# Fitting an antibody to a helical surface of a phage protein

A protein surface that mixes greasy and polar groups poses a double problem. A binder must cover the tryptophans, methionines and aliphatic side chains, while offering hydrogen bonds to the polar groups it takes out of water. The target here, a cyclic-phosphate processing Receiver domain-containing protein from Stanwilliamsviridae, presented such a surface, formed mostly by helices.

Target sequence: MRVWLDDLREAPDGWLWLTSSHAAINWLEWARMMNVHPQVWSFDHDLGGDDTSRIVVLWMCEHNFWPVECKVHSANPVGIEWLRGMIQRYAPEGTLK

Starting antibody Fv: VH: EVQLVESGGGLVQPKGSLKLSCAASGFTFSKSIMNWVRQAPGKGLEWVARIYSKSLSYVTYYADSVKDRFTISRDDSQSMLYLQMNNLKTEDTAMYYCVRVAGPYWGQGTSVTVSS VL: DIQMTQSPASLSASVGETVTITCRASGNIRNLLAWFQQKQGKSPQLLVYNANNLLDGVPSRFSGSGSGTQYSLKINSLQPEDFGSYYCQHGLNPKQTFGGGTKLEIK

Modelled complex:
């Protein structure tokens, strides 16, 4: 399963397109219950209004439940630094691409 | 085994208040996202409120029908979920369920009747 | 806010028949849809998550389908234990609205 988290830019063909942190967390709660790890998760930082991907990464840290691979496709340099920094620090070695 | 046991329901008059409780066991409550869901007699399911974990800053959400009247809260040290219900209306009459989002797991419910 | 319209509200069918229940969302819910069964006097039980994934232990005669704004639960070859109420729920945002429900009764 490949997941594209972005409120504006459409997911590539064959990717699951999620548009909010809440949708992402709902999906992840079911995935964790079933022990189904995403193969790839690509994050935008800004998800519209005050919503961001930060809470999604915090959820992953809290449950120690990570995609096999994480990518960041945001145009927000502060957001990129935060997301990549958290993934690099807390996810298994090699998760961040 | 996951267990969720609701309590605190009862008969109350309109504009009254009631506090519901849910005792949780069998899982790490402090890391769990929790909901309240209700079901009026003979009616369908209605989501009421949601609270995130401490690590997610205890963010809360409410259905429009209960916003500003109901308050969801939690006590992670006691593994308790709460619903403070103020300014109750007859349309709040329902069975109230404590729900863990992961699973999901549902309690058996506690009954609230709002009647003059 | 996403509104869920579930149809039919009630349905009478005989054992062995095939039935379909539908949910329409007021906006694209990106397959974040669950189906629940509720038997009288019981808490709801999850059948299908993410539109088309059967929970382990759910009979294969149940199937979920759909995308975008329209989703369906199909029950092939109804069994006596399948009668009860069915609800859809979206997971797109924290306001996880349910459909109005479908009461499935034996004819």
């Amino acid at each position: 399963m490949r997941v594209w988290l972005d409120d504006l830019r459409e997911a590539p063909d064959g990717w699951l397109w999620l548009t909010s942190s809440h949708a992402a967390i709902n999906w992840l709660e079911w995935a964790r219950m079933m022990n189904v790890h995403p193969q790839v998760w690509s994050f935008d930082h800004d998800l519209g209004g005050d919503d961001t991907s930060r809470i999604v990464v915090l959820w992953m840290c809290e449950h120690n439940f990570w995609p096999v691979e994480c990518k960041v496709h945001s145009a927000n340099p502060v957001g990129i630094e935060w997301l990549r920094g958290m993934i690099q620090r807390y996810a298994p070695e090699g998760t961040l691409k | 085994e996951v267990q969720l046991v609701e309590s605190g329901g009862g008969l109350v008059q309109p504009k009254g208040s009631l506090k519901l409780s849910c005792a949780a066991s069998g899982f790490t409550f402090s890391k769990s996202i929790m909901n309240w869901v209700r079901q009026a007699p003979g009616k369908g399911l209605e989501w009421v409120a949601r609270i995130y974990s401490k690590s997610l800053s205890y963010v809360t959400y409410y259905a429009d029908s209960v916003k500003d009247r109901f308050t969801i809260s939690r006590d992670d040290s006691q593994s308790m979920l709460y619903l403070q219900m103020n300014n109750l209306k007859t349309e709040d009459t329902a069975m109230y369920y404590c729900v863990r989002v992961a699973g999901p797991y549902w309690g058996q419910g506690t009954s609230v009747t709002v009647s003059s | 806010d996403i509104q869920m319209t579930q149809s039919p509200a009630s349905l009478s069918a005989s054992v062995g028949e095939t039935v379909t229940i539908t949910c329409r969302a007021s906006g694209n819910i990106r397959n974040l849809l669950a189906w629940f069964q509720q038997k009288q006097g019981k808490s709801p039980q999850l059948l299908v998550y993410n539109a088309n994934n059967l929970l382990d232990g759910v009979p294969s005669r149940f199937s979920g389908s759909g995308s975008g704004t329209q989703y369906s639960l199909k029950i092939n070859s109804l069994q006596p234990e399948d009668f009860g109420s069915y609800y859809c729920q979206h997971g797109l945002n924290p306001k996880q609205t349910f459909g109005g429900g479908t009461k499935l009764e034996i004819k």

Numbering is sequential along each chain, and antibody residues are marked VH or VL. All structures and outcomes below were predicted by computation, and none was verified by experiment. Each edit was made on the best design so far and compared with it.

## Step 1: VH V101I

VH V101, in CDR-H3, lay against target E29, and the edit lengthened it by one carbon. Predicted binding was improved, and V101I was carried forward.

The isoleucine made only glancing contact with target E29 and W30. Its extra reach toward the tryptophan may have helped, although such light contacts explain little.

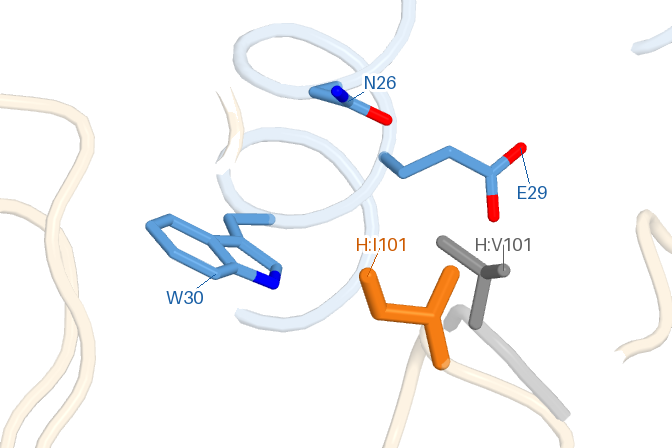
VH V101I is shown near target N26, E29 and W30, with the old side chain gray, the new one orange and target residues blue. Only one of the repeated predictions is pictured each time, with dashes for its possible hydrogen bonds; only those that persist from model to model count as bonds in the text.

## Step 2: VH S55L

In CDR-H2, VH S55 rested on target E62 and hydrogen-bonded to it. With leucine in its place, predicted affinity fell.

Leucine touched target L58 and E62 but had no hydroxyl to offer the carboxylate. VH Y52 also lost contact with target I55, and VH L56 with target L58 and W59. The added packing probably could not repay these losses.

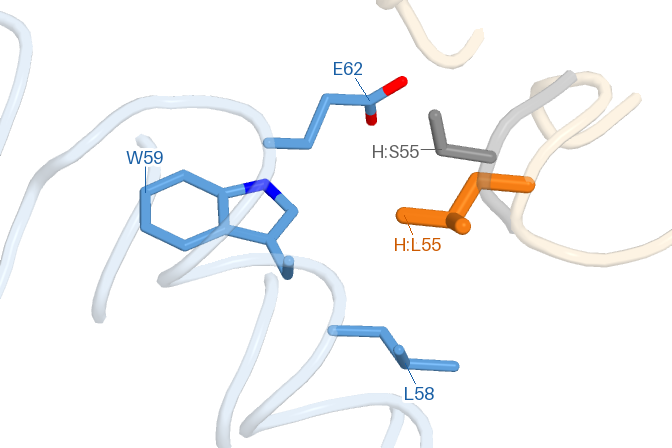
VH S55L is shown with target L58, W59 and E62.

## Step 3: VH Y52S

VH Y52, also in CDR-H2, hydrogen-bonded to target H22 and leaned on target I55. Shrinking it to serine made the antibody much less likely to bind, by the model.

Serine kept a hydroxyl but made no lasting contact. VH S53 lost its bond to target E62, and VH L56 left target L58 and W59, though some contacts appeared elsewhere. The tyrosine seemed both to reach the target and to brace its loop.

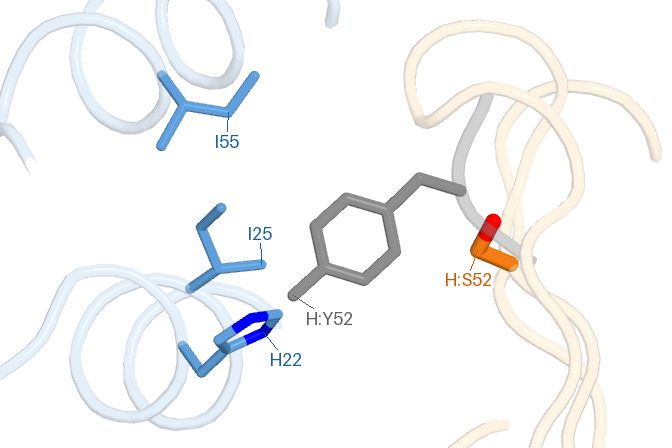
VH Y52S is shown with target H22, I25 and I55.

## Step 4: VH Y52F

This edit kept the ring that lay on target I55 and removed the hydroxyl that bonded to target H22. Predicted binding was sharply reduced.

Phenylalanine touched both residues without a hydrogen bond. VL R30 also lost target T19, and VL Q96 lost a bond to target N26. Together with the serine result, this suggested a need for a hydroxyl held out at the end of a ring.

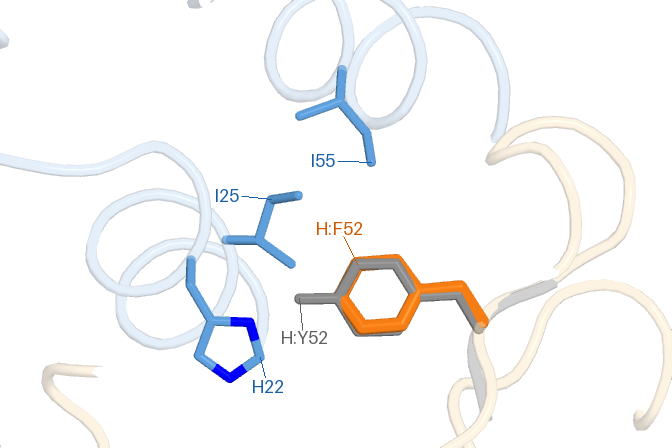
VH Y52F is shown beside target H22, I25 and I55.

## Step 5: VH R50F

VH R50, at the base of CDR-H2, donated a hydrogen bond to target N26. Replacing it with phenylalanine lowered predicted affinity.

The ring settled against target H22 instead, and VL G91 and VL Q96 lost their own bonds to target N26. A nonpolar group here probably broke up the polar network around that amide.

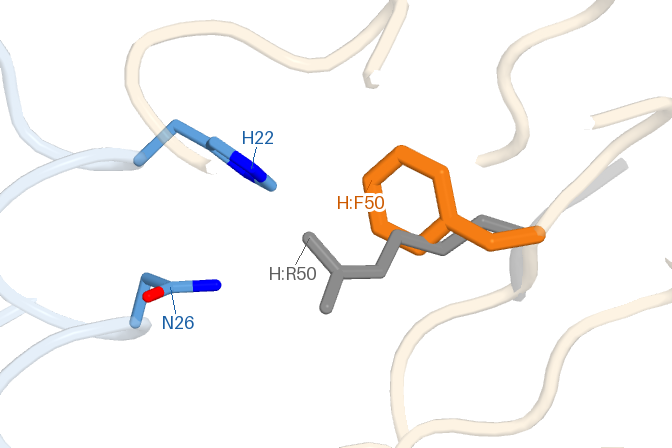
VH R50F is shown with target H22 and N26.

## Step 6: VH L56A

VH L56 in CDR-H2 covered a hydrophobic patch made of target I55, L58 and W59. When it was trimmed to alanine, predicted affinity fell steeply.

Alanine only brushed target I25 and I55. VH Y52 shifted too, trading the target H22 side chain for its backbone and target I55 for I25. A methyl group was apparently too small to cover the patch.

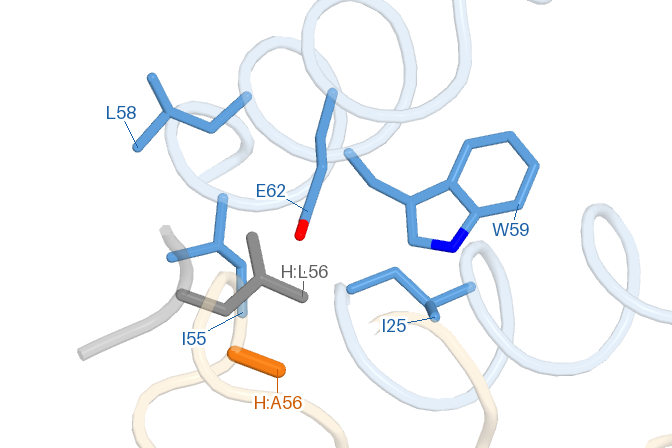
VH L56A is shown with target I25, I55, L58, W59 and E62.

## Step 7: VH L56N

The same leucine, lying on target I55, L58 and W59, was changed to asparagine, which is similar in shape but polar. Predicted binding was greatly reduced.

Asparagine kept only the contact with target I55, a residue that VH Y52 no longer touched. An amide is costly to bury against hydrocarbon, so the patch probably required nonpolar character as well as size.

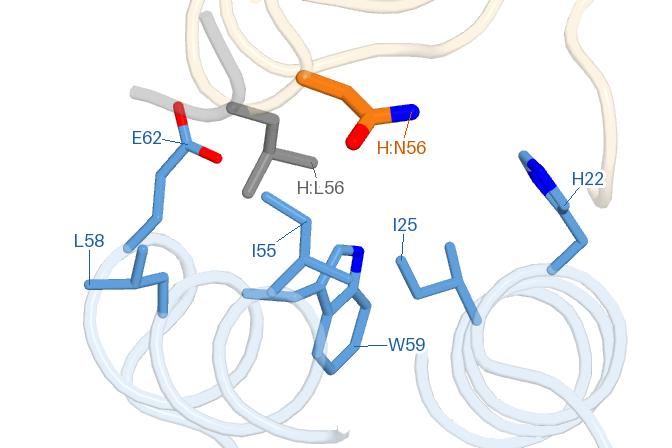
VH L56N is shown among target H22, I25, I55, L58, W59 and E62.

## Step 8: VH I33F

VH I33, in CDR-H1, sat against target E29. The phenylalanine variant was far less likely to bind, by the model.

The ring reached target I25 and W59 as well as E29. However, VH Y52 lost target I55, VH L56 lost target W59, and VL R30 lost target T19. The bulkier residue may have gained its contacts by displacing better-placed neighbors.

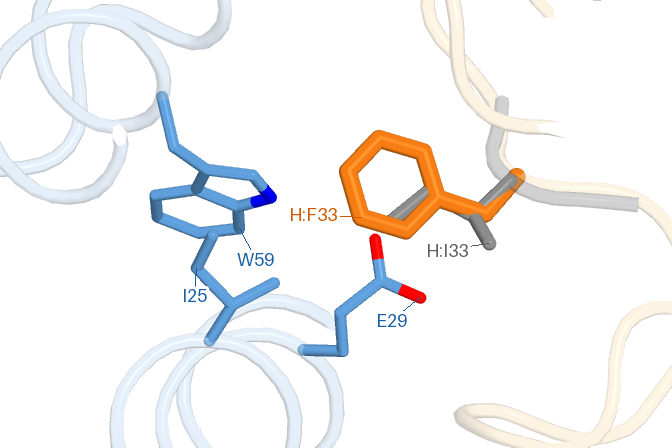
VH I33F is shown with target I25, E29 and W59.

## Step 9: VH S53T

VH S53 in CDR-H2 supplied another hydrogen bond to target E62. Threonine added a methyl group beside the hydroxyl, and predicted affinity dropped sharply.

The bond survived, so the contacts did not explain the loss. One possibility is that the tight loop had little room for a branched side chain.

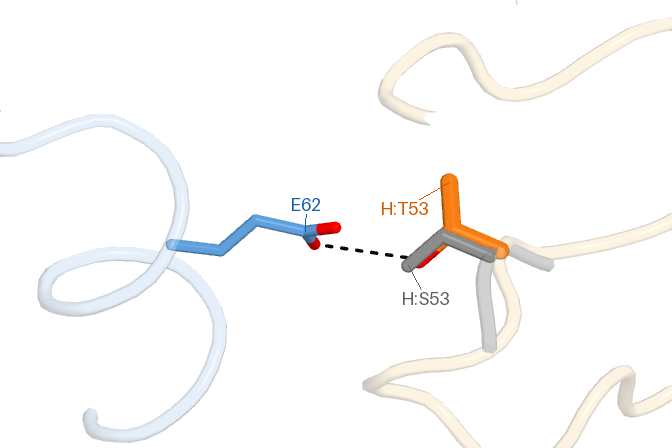
VH S53T is shown beside target E62.

## Step 10: VH K31Y

VH K31, in CDR-H1, lay along target E62 while its backbone hydrogen-bonded to target H63. Substituting tyrosine caused a large fall in predicted affinity.

Tyrosine preserved both interactions and added packing against target H63. The contacts gave no reason for the fall, but losing a positive charge beside the glutamate is a plausible cause.

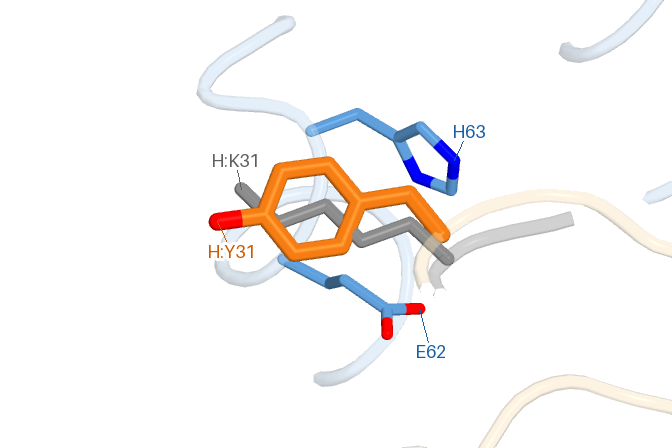
VH K31Y is shown with target E62 and H63.

## Step 11: VL P94A

VL P94, in CDR-L3, rested on target H22. With alanine there, predicted binding was improved, and P94A joined V101I in the best design so far.

Alanine still touched the histidine, while VH I33 lost target E29 and VL Q96 lost its bond to target N26. These changes did not account for the gain. Removing the proline ring may have let the loop settle more comfortably.

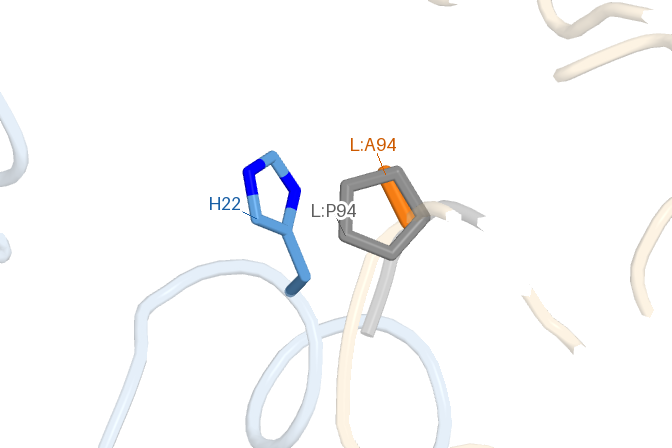
VL P94A is shown beside target H22.

## Step 12: VH L56A

The leucine on target I55, L58 and W59 was again cut back to alanine, now in the presence of VL P94A. Predicted binding was once more greatly reduced.

This time the antibody could not be placed reliably on the target, so no new contacts could be assigned. The result reinforced the view that the leucine served as an anchor.

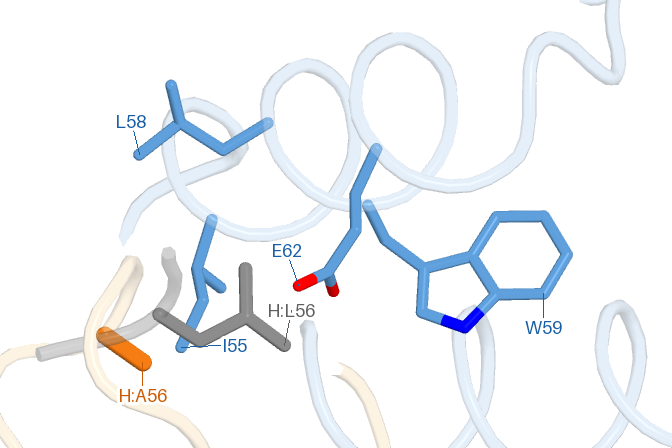
VH L56A, laid onto the earlier design's pose, is shown with target I55, L58, W59 and E62.

## Step 13: VH S53N

The serine that bonded to target E62 was exchanged for asparagine, a longer hydrogen-bond donor. By the model, this variant was much less likely to bind.

Asparagine merely grazed the glutamate, and VH A102 lost contact with target W30. Since threonine had kept the bond and also fared poorly, small size probably mattered here along with the hydroxyl.

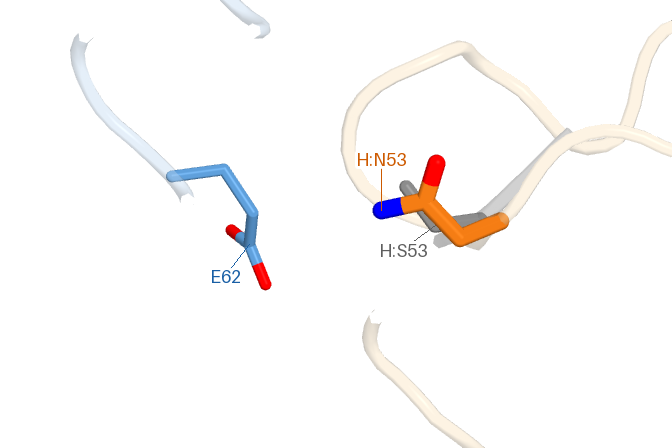
VH S53N is shown beside target E62.

## Step 14: VL N93T

VL N93, in CDR-L3, made only faint contact with target H22 and N26. On changing it to threonine, predicted affinity rose, and the edit was kept alongside VH V101I and VL P94A.

The backbone at this position now hydrogen-bonded to target N26, although VH I101 no longer lay against target E29. Threonine's branching may have favored a loop shape that presented the main chain to the amide.

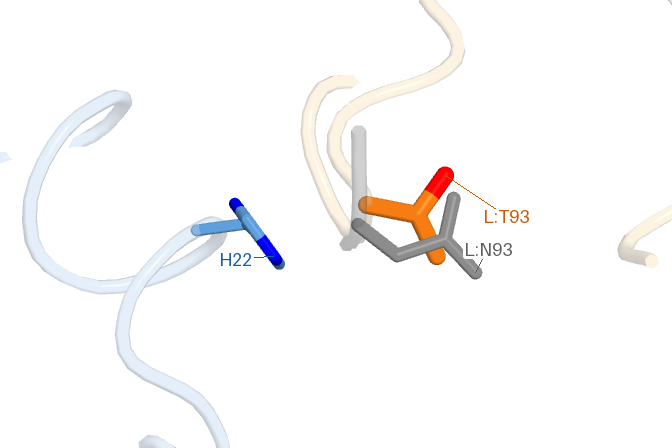
VL N93T is shown near target H22.

## Step 15: VH S55L

Leucine was tried again in place of the serine that touched and bonded to target E62, now with both CDR-L3 edits present. Predicted binding was reduced.

Leucine lay on the glutamate without a hydrogen bond. Added contacts from VL A34 and VL N50 to target W30, and from VL L46 to target M33, did not compensate. The missing bond was common to both attempts, making it the likeliest cause.

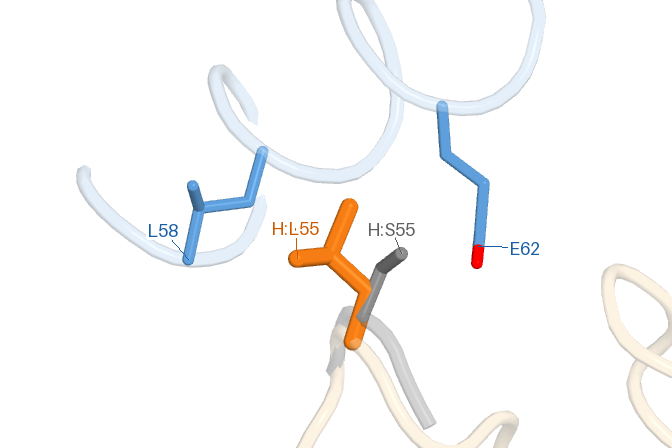
VH S55L is shown with target L58 and E62.

## Step 16: VL G91A

VL G91, in CDR-L3, bonded to target N26 through its backbone. Adding a methyl group left predicted binding essentially unchanged, and glycine was retained.

Alanine kept the bond and touched target N26 and W30. Elsewhere contacts were traded: VH I101 gained target E29 and VL N50 gained target W30, while VH Y52 lost target I55 and VL L46 lost target W30. Gains and losses may have roughly cancelled.

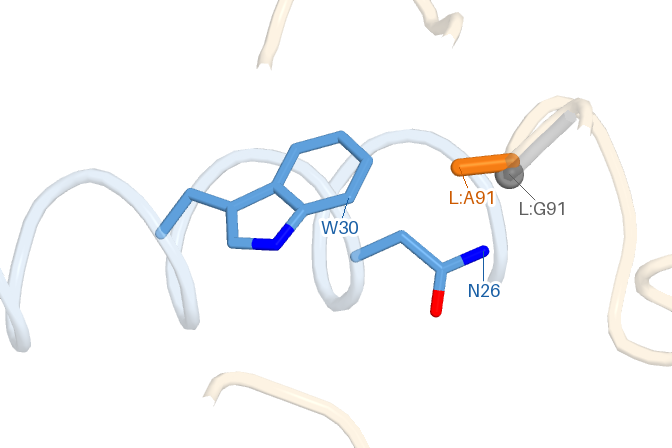
VL G91A is shown with target N26 and W30.

## Step 17: VL G91I

The same glycine, with its backbone bond to target N26, was replaced by the much larger isoleucine. Predicted affinity fell.

Like alanine, isoleucine held the bond and touched target N26 and W30. CDR-H3 contacts shifted, with VH A102 losing target E29. No single contact clearly explained the difference, but the space may have accepted a methyl group and little more.

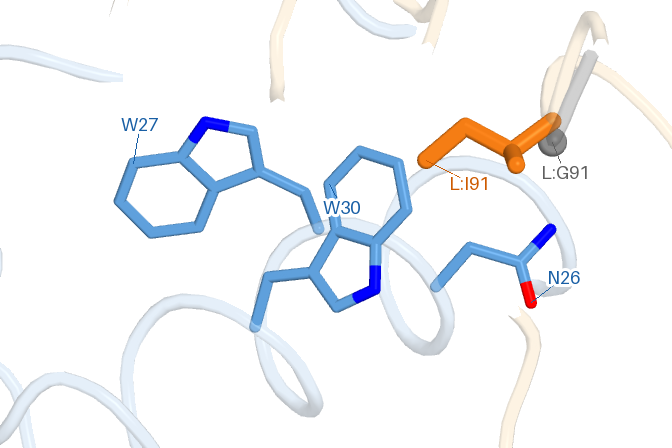
VL G91I is shown with target N26, W27 and W30.

## Step 18: VL Q96L

VL Q96, in CDR-L3, by now only skimmed target N26. With leucine, the antibody was about as likely to bind, by the model, and the edit was not adopted.

Leucine's contact with the asparagine was equally faint. The glutamine's amide probably contributed little in this version of the loop.

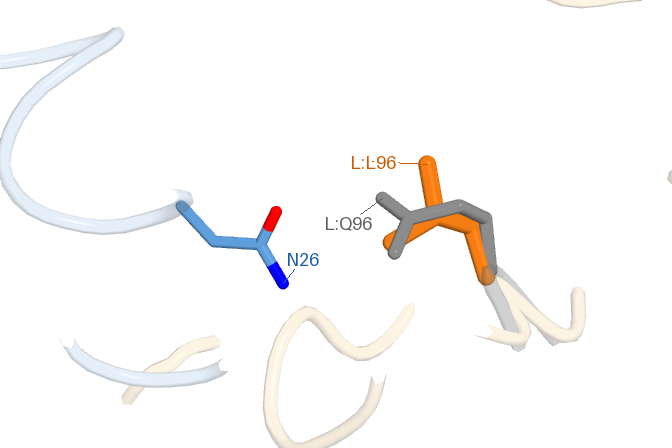
VL Q96L is shown beside target N26.

## The resulting design

The best design overall came from step 14 and carried VH V101I, VL P94A and VL N93T. Its predicted binding was greatly improved over the start, and its interface was modelled with confidence.

Final sequence: VH: EVQLVESGGGLVQPKGSLKLSCAASGFTFSKSIMNWVRQAPGKGLEWVARIYSKSLSYVTYYADSVKDRFTISRDDSQSMLYLQMNNLKTEDTAMYYCVRIAGPYWGQGTSVTVSS VL: DIQMTQSPASLSASVGETVTITCRASGNIRNLLAWFQQKQGKSPQLLVYNANNLLDGVPSRFSGSGSGTQYSLKINSLQPEDFGSYYCQHGLTAKQTFGGGTKLEIK

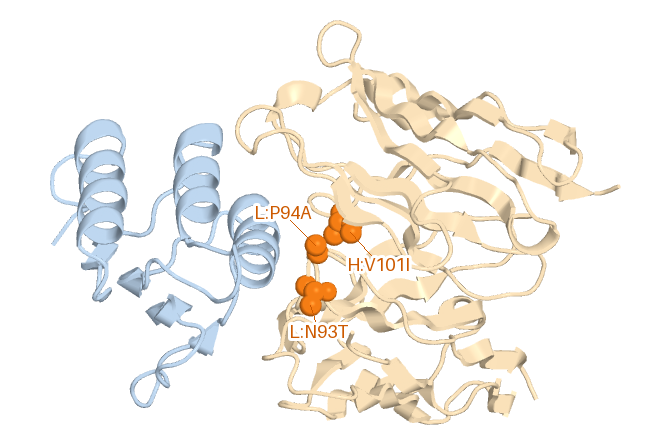
The whole final complex is shown with the target pale blue, the antibody pale orange and the side chains that differ from the start as orange spheres.

## What this target wants from a binder

The predictions favored keeping CDR-H2 as it began. Leucine at VH 56 covered target I55, L58 and W59, and tyrosine at VH 52 linked target H22 and I55. Target E62 was best served by small hydroxyl donors, the serines at VH 53 and VH 55, with lysine at VH 31 alongside.

Around target N26, the model favored hydrogen bonds from arginine at VH 50 and from the backbones of VL 91 and VL 93. This went with glycine or alanine at VL 91, threonine at VL 93 and alanine at VL 94. Target W30 was covered by isoleucine at VH 101, together with VL L46 and VL Y49, which were never varied.

The predictions argued against removing polar partners from target H22, N26 or E62, shrinking the leucine anchor or making it polar, and adding substantial bulk at VH 33 or VL 91. Even a small enlargement was disfavored at VH 53. Extra contacts alone were a poor guide, and every predicted gain came from a modest edit in CDR-H3 or CDR-L3.